# Fitting a nanobody to the loops of dihydrofolate reductase

The surface this nanobody covers is mostly loop, with a little helix and strand alongside, and it mixes charged side chains with greasy ones. It belongs to a dihydrofolate reductase from Actinomycetes.

The target sequence: MPTHVRLVWAQGNDVAGKGAAIGRDNTIPWRVPEDLARFKELTLGHPVIMGRKTWDSLPPRFRPLPGRTNIVVTRNPDWSAEGALVARSVDAALALADDDSVSVIGGGEIYRAAMEHATELCVTEIDVDVEEADAFAPGIGPEWTVAEAGEWQTSTTGIRYRFVDHTR

The starting nanobody: QVQLQESGGGLVQPGGSLRLSCAASGSTSGIGVMGWYRQPPGKQREWVATITRSLKANYADSVKGRFAISRDNAKNTVYLQMNDLKPEDTAVYYCNAFFLLADSWGQGTQVTVSS

Residues are numbered sequentially along each chain, without an antibody numbering scheme, and every replacement is in the binder. All structures and effects on binding here are computed predictions, not measurements.

## CDR2 and the middle of CDR3

Would the binder do better or worse with Thr52→Ile and Leu100→Lys? Worse, the prediction says. Thr52 only grazes the target's Pro29, while Leu100 nestles among its Ile28, Thr54, Ser57 and Leu58. The variant cannot be placed reliably. A charge in that partly greasy spot may be costly, but either replacement could be responsible.

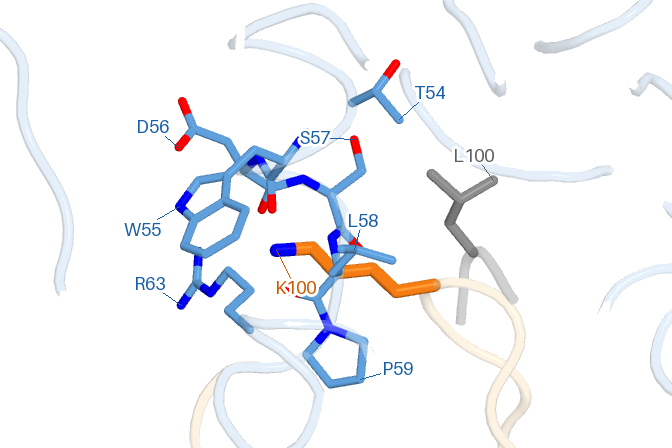
Leu100→Lys laid onto the earlier pose near the target's Thr54, Ser57 and Leu58, with the old side chain gray, the new one orange and target residues blue. Here and below, any dashes link polar atoms that lie close in one sampled model; some don't hold up in repeat predictions, and the text doesn't count them.

Does Thr52→Asp alone make a stronger binder, a weaker one, or no difference? A far stronger one, as modelled. Where threonine brushed the target's Pro29, aspartate forms a salt bridge with its Arg24. The binder's Ser54 loses its hydrogen bond to that arginine, but the charge pair apparently more than compensates. Asp52 is carried forward.

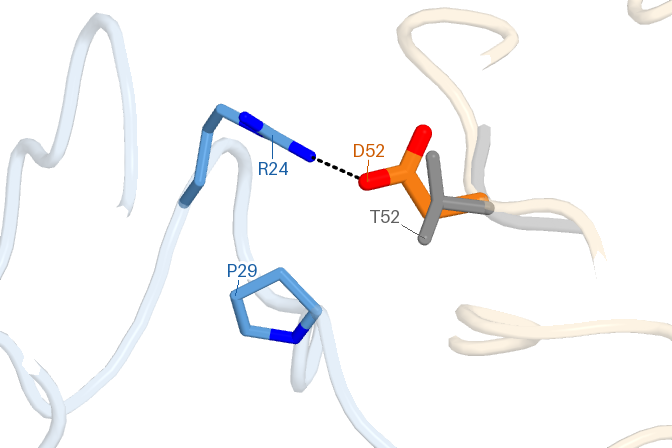
Thr52→Asp beside the target's Arg24 and Pro29.

Is a variant with Ser27→Thr and Leu101→Asn worse than the best design so far? Yes, it is predicted to bind far worse. Position 27 rests on the target's Pro60 either way. Leu101 touches the target's Phe39 and Leu58, whereas asparagine keeps only Phe39. A polar amide among hydrophobic neighbors is the likelier culprit, though it is not tested alone.

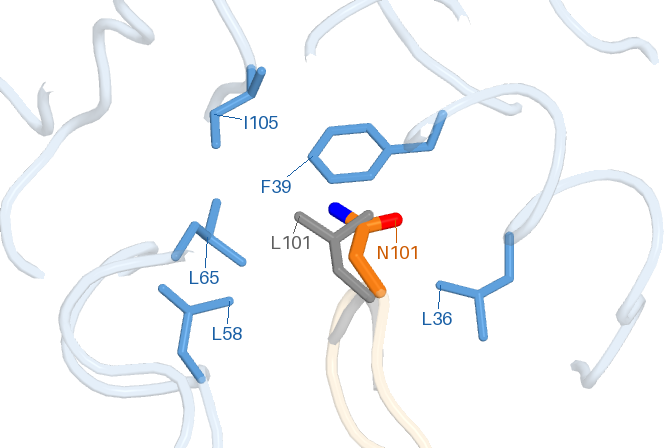
Leu101→Asn among the target's Leu36, Phe39, Leu58, Leu65 and Ile105.

## The flanks of CDR3

Do Ala102→Val and Ser104→Thr improve on the best design so far? No, predicted binding declines. Valine meets the target's Pro59 and Phe62, as alanine does, and Thr104 turns a glancing contact with the target's Arg61 into a hydrogen bond. The binder's Phe98 also reaches the target's Leu36. However, Leu100 loses the target's Leu58, and Asp103 loses a backbone hydrogen bond to Arg61. The added bulk may nudge CDR3 out of place.

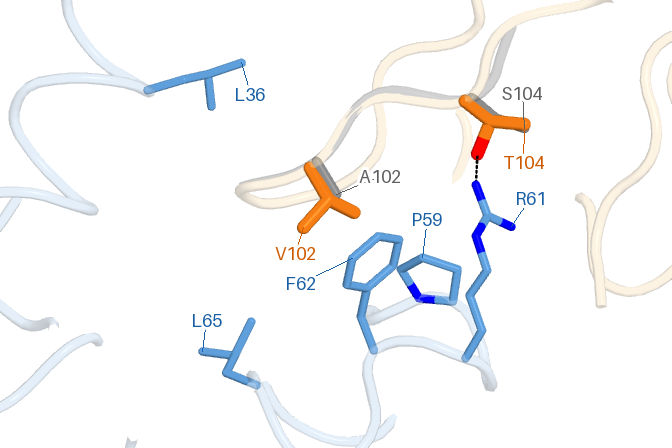
Ala102→Val and Ser104→Thr near the target's Pro59, Arg61 and Phe62.

Are Lys56→Tyr and Phe98→Ile beneficial, detrimental or neutral? Strongly detrimental, by prediction. Lys56 just reaches the target's Asp129, while the ring of Phe98 lies against its Ile28, Trp30 and Arg31. The variant has no dependable placement. Isoleucine may be a poor stand-in for a flat ring, although the lysine's charge disappears too.

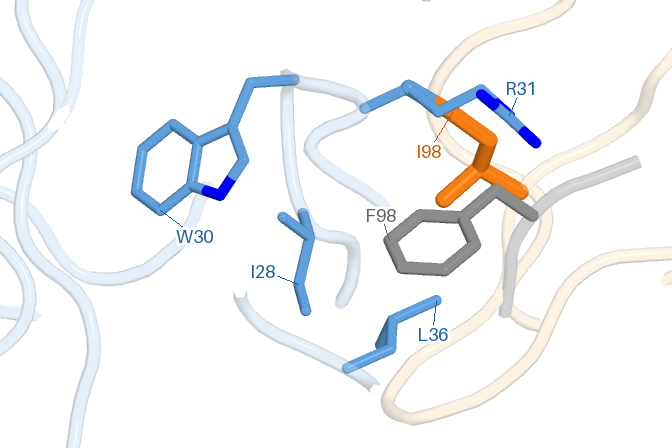
Phe98→Ile beside the target's Ile28, Trp30 and Arg31.

Do Ser27→Val and Asp103→Tyr improve the fit? No, computed binding worsens sharply. Ser27 sits against the target's Pro60, and Asp103 makes a salt bridge with its Arg31 as well as the backbone bond to Arg61. The new arrangement is too uncertain to read, but tyrosine cannot supply the negative charge, which plausibly contributes.

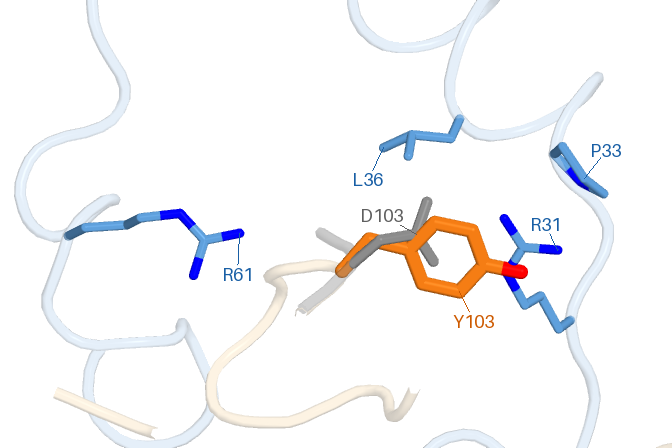
Asp103→Tyr laid onto the earlier pose near the target's Arg31 and Arg61.

Would binding be better or worse after Phe98→Gly? Worse, according to the model. Glycine makes no lasting contact with the target, so this position's hold on Ile28, Trp30 and Arg31 is gone. This round isolates the replacement and shows that phenylalanine contributes, probably by covering that surface with its broad ring.

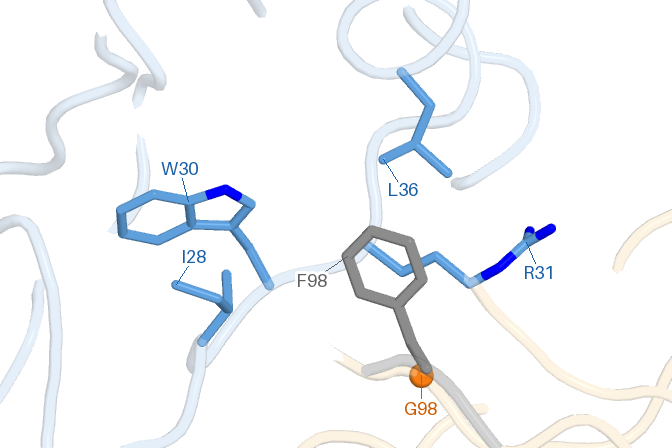
Phe98→Gly beside the target's Ile28, Trp30 and Arg31.

Do Asn96→Tyr and Asp103→Glu give a stronger binder, a weaker one, or no change? A much weaker one is predicted. Asn96 both touches and hydrogen-bonds to the target's Arg31, while tyrosine only touches it. Glu103 keeps the salt bridge to Arg31 but loses the backbone bond to the target's Arg61. Keeping the charge pair is not enough here, which suggests that the surrounding geometry matters too.

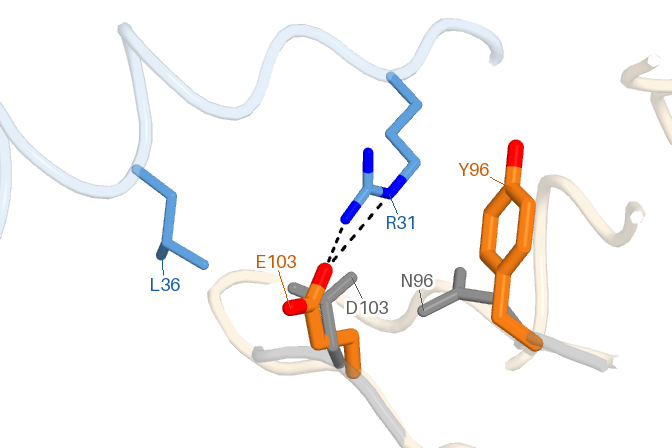
Asn96→Tyr and Asp103→Glu near the target's Arg31 and Leu36.

## CDR1 and its neighbors

Is the variant with Gly30→Leu and Asn96→Ile worse than the best design so far? Yes, far worse in the prediction. Gly30 skims the target's Thr27 and Ser57, and leucine settles against Ser57. The binder's Leu101 gains the target's Leu65, while Arg53 loses Thr27. Ile96, meanwhile, cannot hydrogen-bond to the target's Arg31 and hardly reaches it. Both variants at position 96 lose that bond, making it a reasonable suspect, though each carries another replacement.

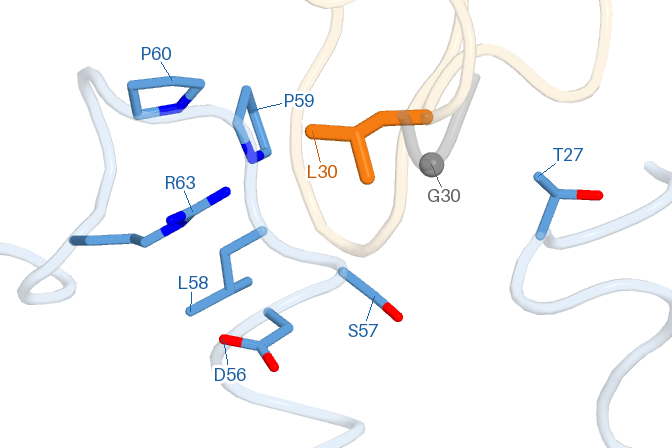
Gly30→Leu near the target's Thr27, Ser57 and Pro59.

Does Ile31→Arg improve binding over the best design so far? No, it is expected to decline steeply. The binder's Ile31 has only a faint contact with the target's Thr27, yet with arginine there the complex cannot be modelled with confidence. The contacts do not explain this. Perhaps isoleucine supports the shape of CDR1.

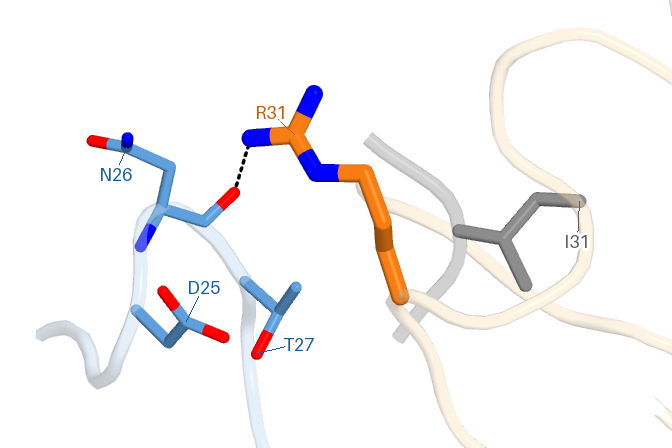
The binder's Ile31→Arg near the target's Asp25, Asn26 and Thr27.

## Back to CDR2 and the middle of CDR3

Are Arg53→Lys and Leu101→Pro beneficial, detrimental or neutral? Very detrimental, as computed. Lysine keeps Arg53's salt bridge with the target's Asp25 but loses its contact with Thr27. Pro101 leaves the target's Phe39 and Leu58 for Pro59 and Phe62. The binder's Phe99 picks up Leu58, while Leu100 loses the target's Thr54, Ser57 and Leu58. Proline restricts the backbone and may reshape CDR3, though lysine's share is unknown.

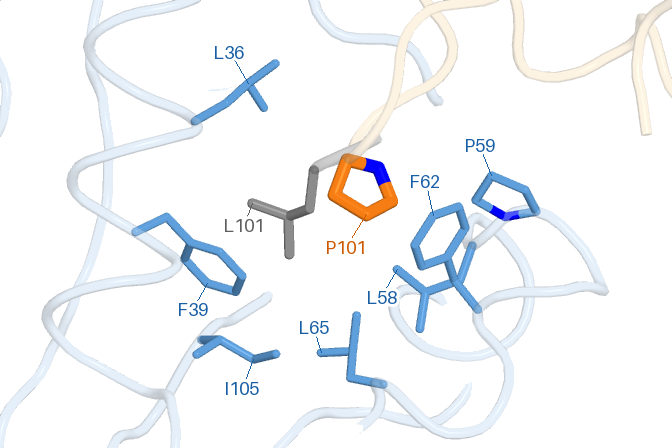
Leu101→Pro among the target's Phe39, Leu58, Pro59 and Phe62.

Do Ser54→Arg and Leu100→Val improve the fit? Yes, predicted binding improves. Ser54 scarcely meets the target's Arg24. Arginine lies against it, bringing like charges close, but also forms salt bridges with the target's Asp25 and Glu132. Val100 keeps the target's Ile28 and Ser57 while giving up Thr54 and Leu58. The new bridges may outweigh the repulsion and lost packing, but neither replacement can be credited alone. Both are carried forward.

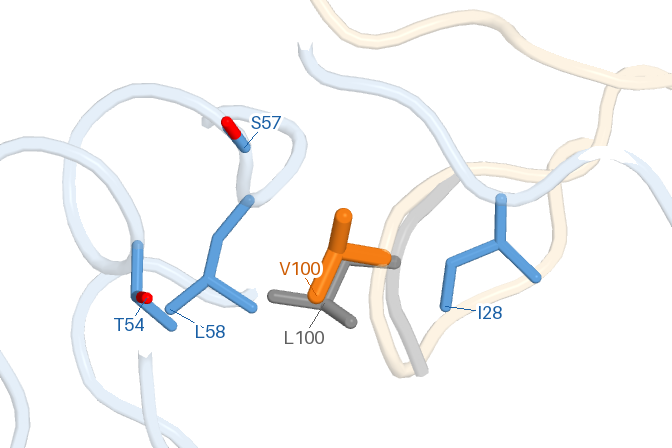
Leu100→Val beside the target's Ile28, Thr54, Ser57 and Leu58.

Would the binder do better or worse with Phe99→Met and Asp103→Asn? Far worse, the model suggests. Phe99 leans on the target's Pro59, and Asp103 pairs with its Arg31. The variant finds no convincing position on the target. Asparagine keeps aspartate's shape without its charge, and methionine trades a ring for a flexible chain, so either loss could matter.

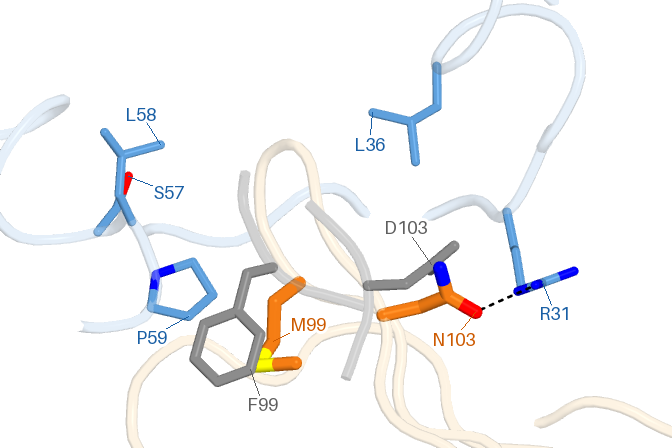
Phe99→Met and Asp103→Asn near the target's Arg31 and Pro59.

Do Gly32→Val and Phe99→Trp make the binder stronger, weaker or no different? Much weaker, by prediction. Gly32 lightly touches the target's Thr27 and Ile28, and Phe99 rests on its Pro59. Both side chains grow, so crowding is possible, but the modelled complex is too uncertain to confirm it.

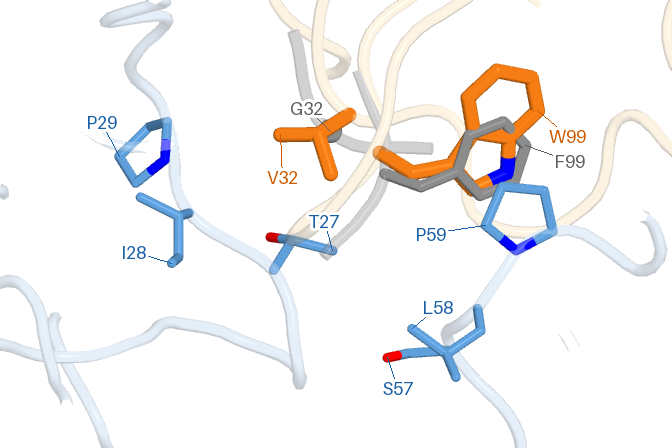
Gly32→Val and Phe99→Trp near the target's Thr27, Ile28 and Pro59.

Is the variant with Arg54→Leu and Leu101→Phe worse than the best design so far? No, it is predicted to be better. Leu54 gives up arginine's salt bridges, removes the like charge beside the target's Arg24, and lies against Arg24, Glu131 and Glu132. The binder's Arg53 regains a salt bridge with the target's Asp25. Phe101 keeps the target's Phe39 and Leu58 and extends to Leu65 and Ile105. Relieved repulsion and a fuller hydrophobic pocket could both help, and both replacements are kept.

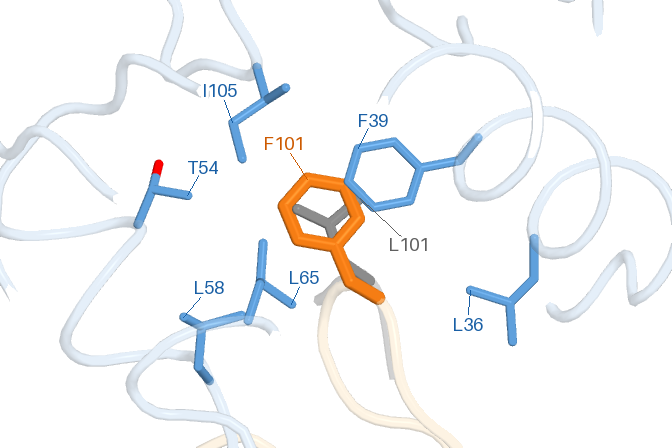
Leu101→Phe among the target's Phe39, Leu58, Leu65 and Ile105.

## The whole interface

The best design overall carries Thr52→Asp, Ser54→Leu, Leu100→Val and Leu101→Phe. It is predicted to bind far better than the start, with a confidently modelled interface.

Its sequence: QVQLQESGGGLVQPGGSLRLSCAASGSTSGIGVMGWYRQPPGKQREWVATIDRLLKANYADSVKGRFAISRDNAKNTVYLQMNDLKPEDTAVYYCNAFFVFADSWGQGTQVTVSS

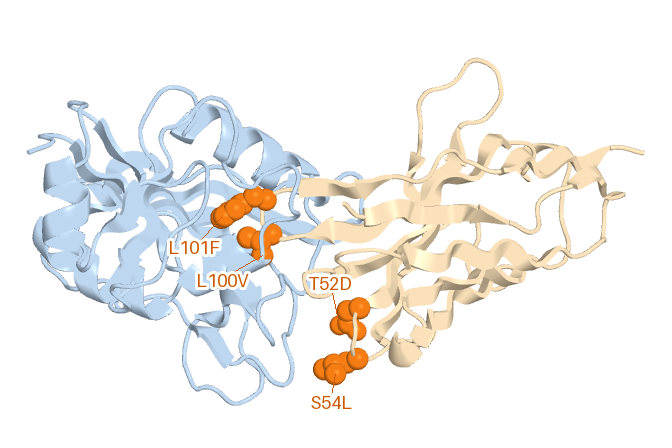
The final complex, with the target pale blue, the binder pale orange and side chains that differ from the start as orange spheres.

## What this target wants

In CDR2, the predictions favor an acid at position 52 facing the target's Arg24, the only gain traced to a single replacement. Beside it, Arg53 pairs with the target's Asp25, and position 54 seems to suit a longer side chain that can lie along Arg24.

In CDR3, they favor phenylalanine at 98 against the target's Ile28, Trp30 and Arg31, a modest aliphatic residue at 100, and a large hydrophobe at 101 reaching its Phe39, Leu58, Leu65 and Ile105. The binder's Phe99 and small Ala102 cover the target's Pro59. The target's Arg31 appears to want short polar partners, Asn96 and Asp103, backed by the framework's Tyr37. The binder's Val33 and Trp47 also contact the target but go untested.

The predictions argue against arginine at binder position 31 and against stripping the ring from 98. More tentatively, since the evidence comes from paired replacements, they discourage a charge at 100, a polar residue or proline at 101, extra bulk at 32, and changes to Asn96, Phe99 or Asp103.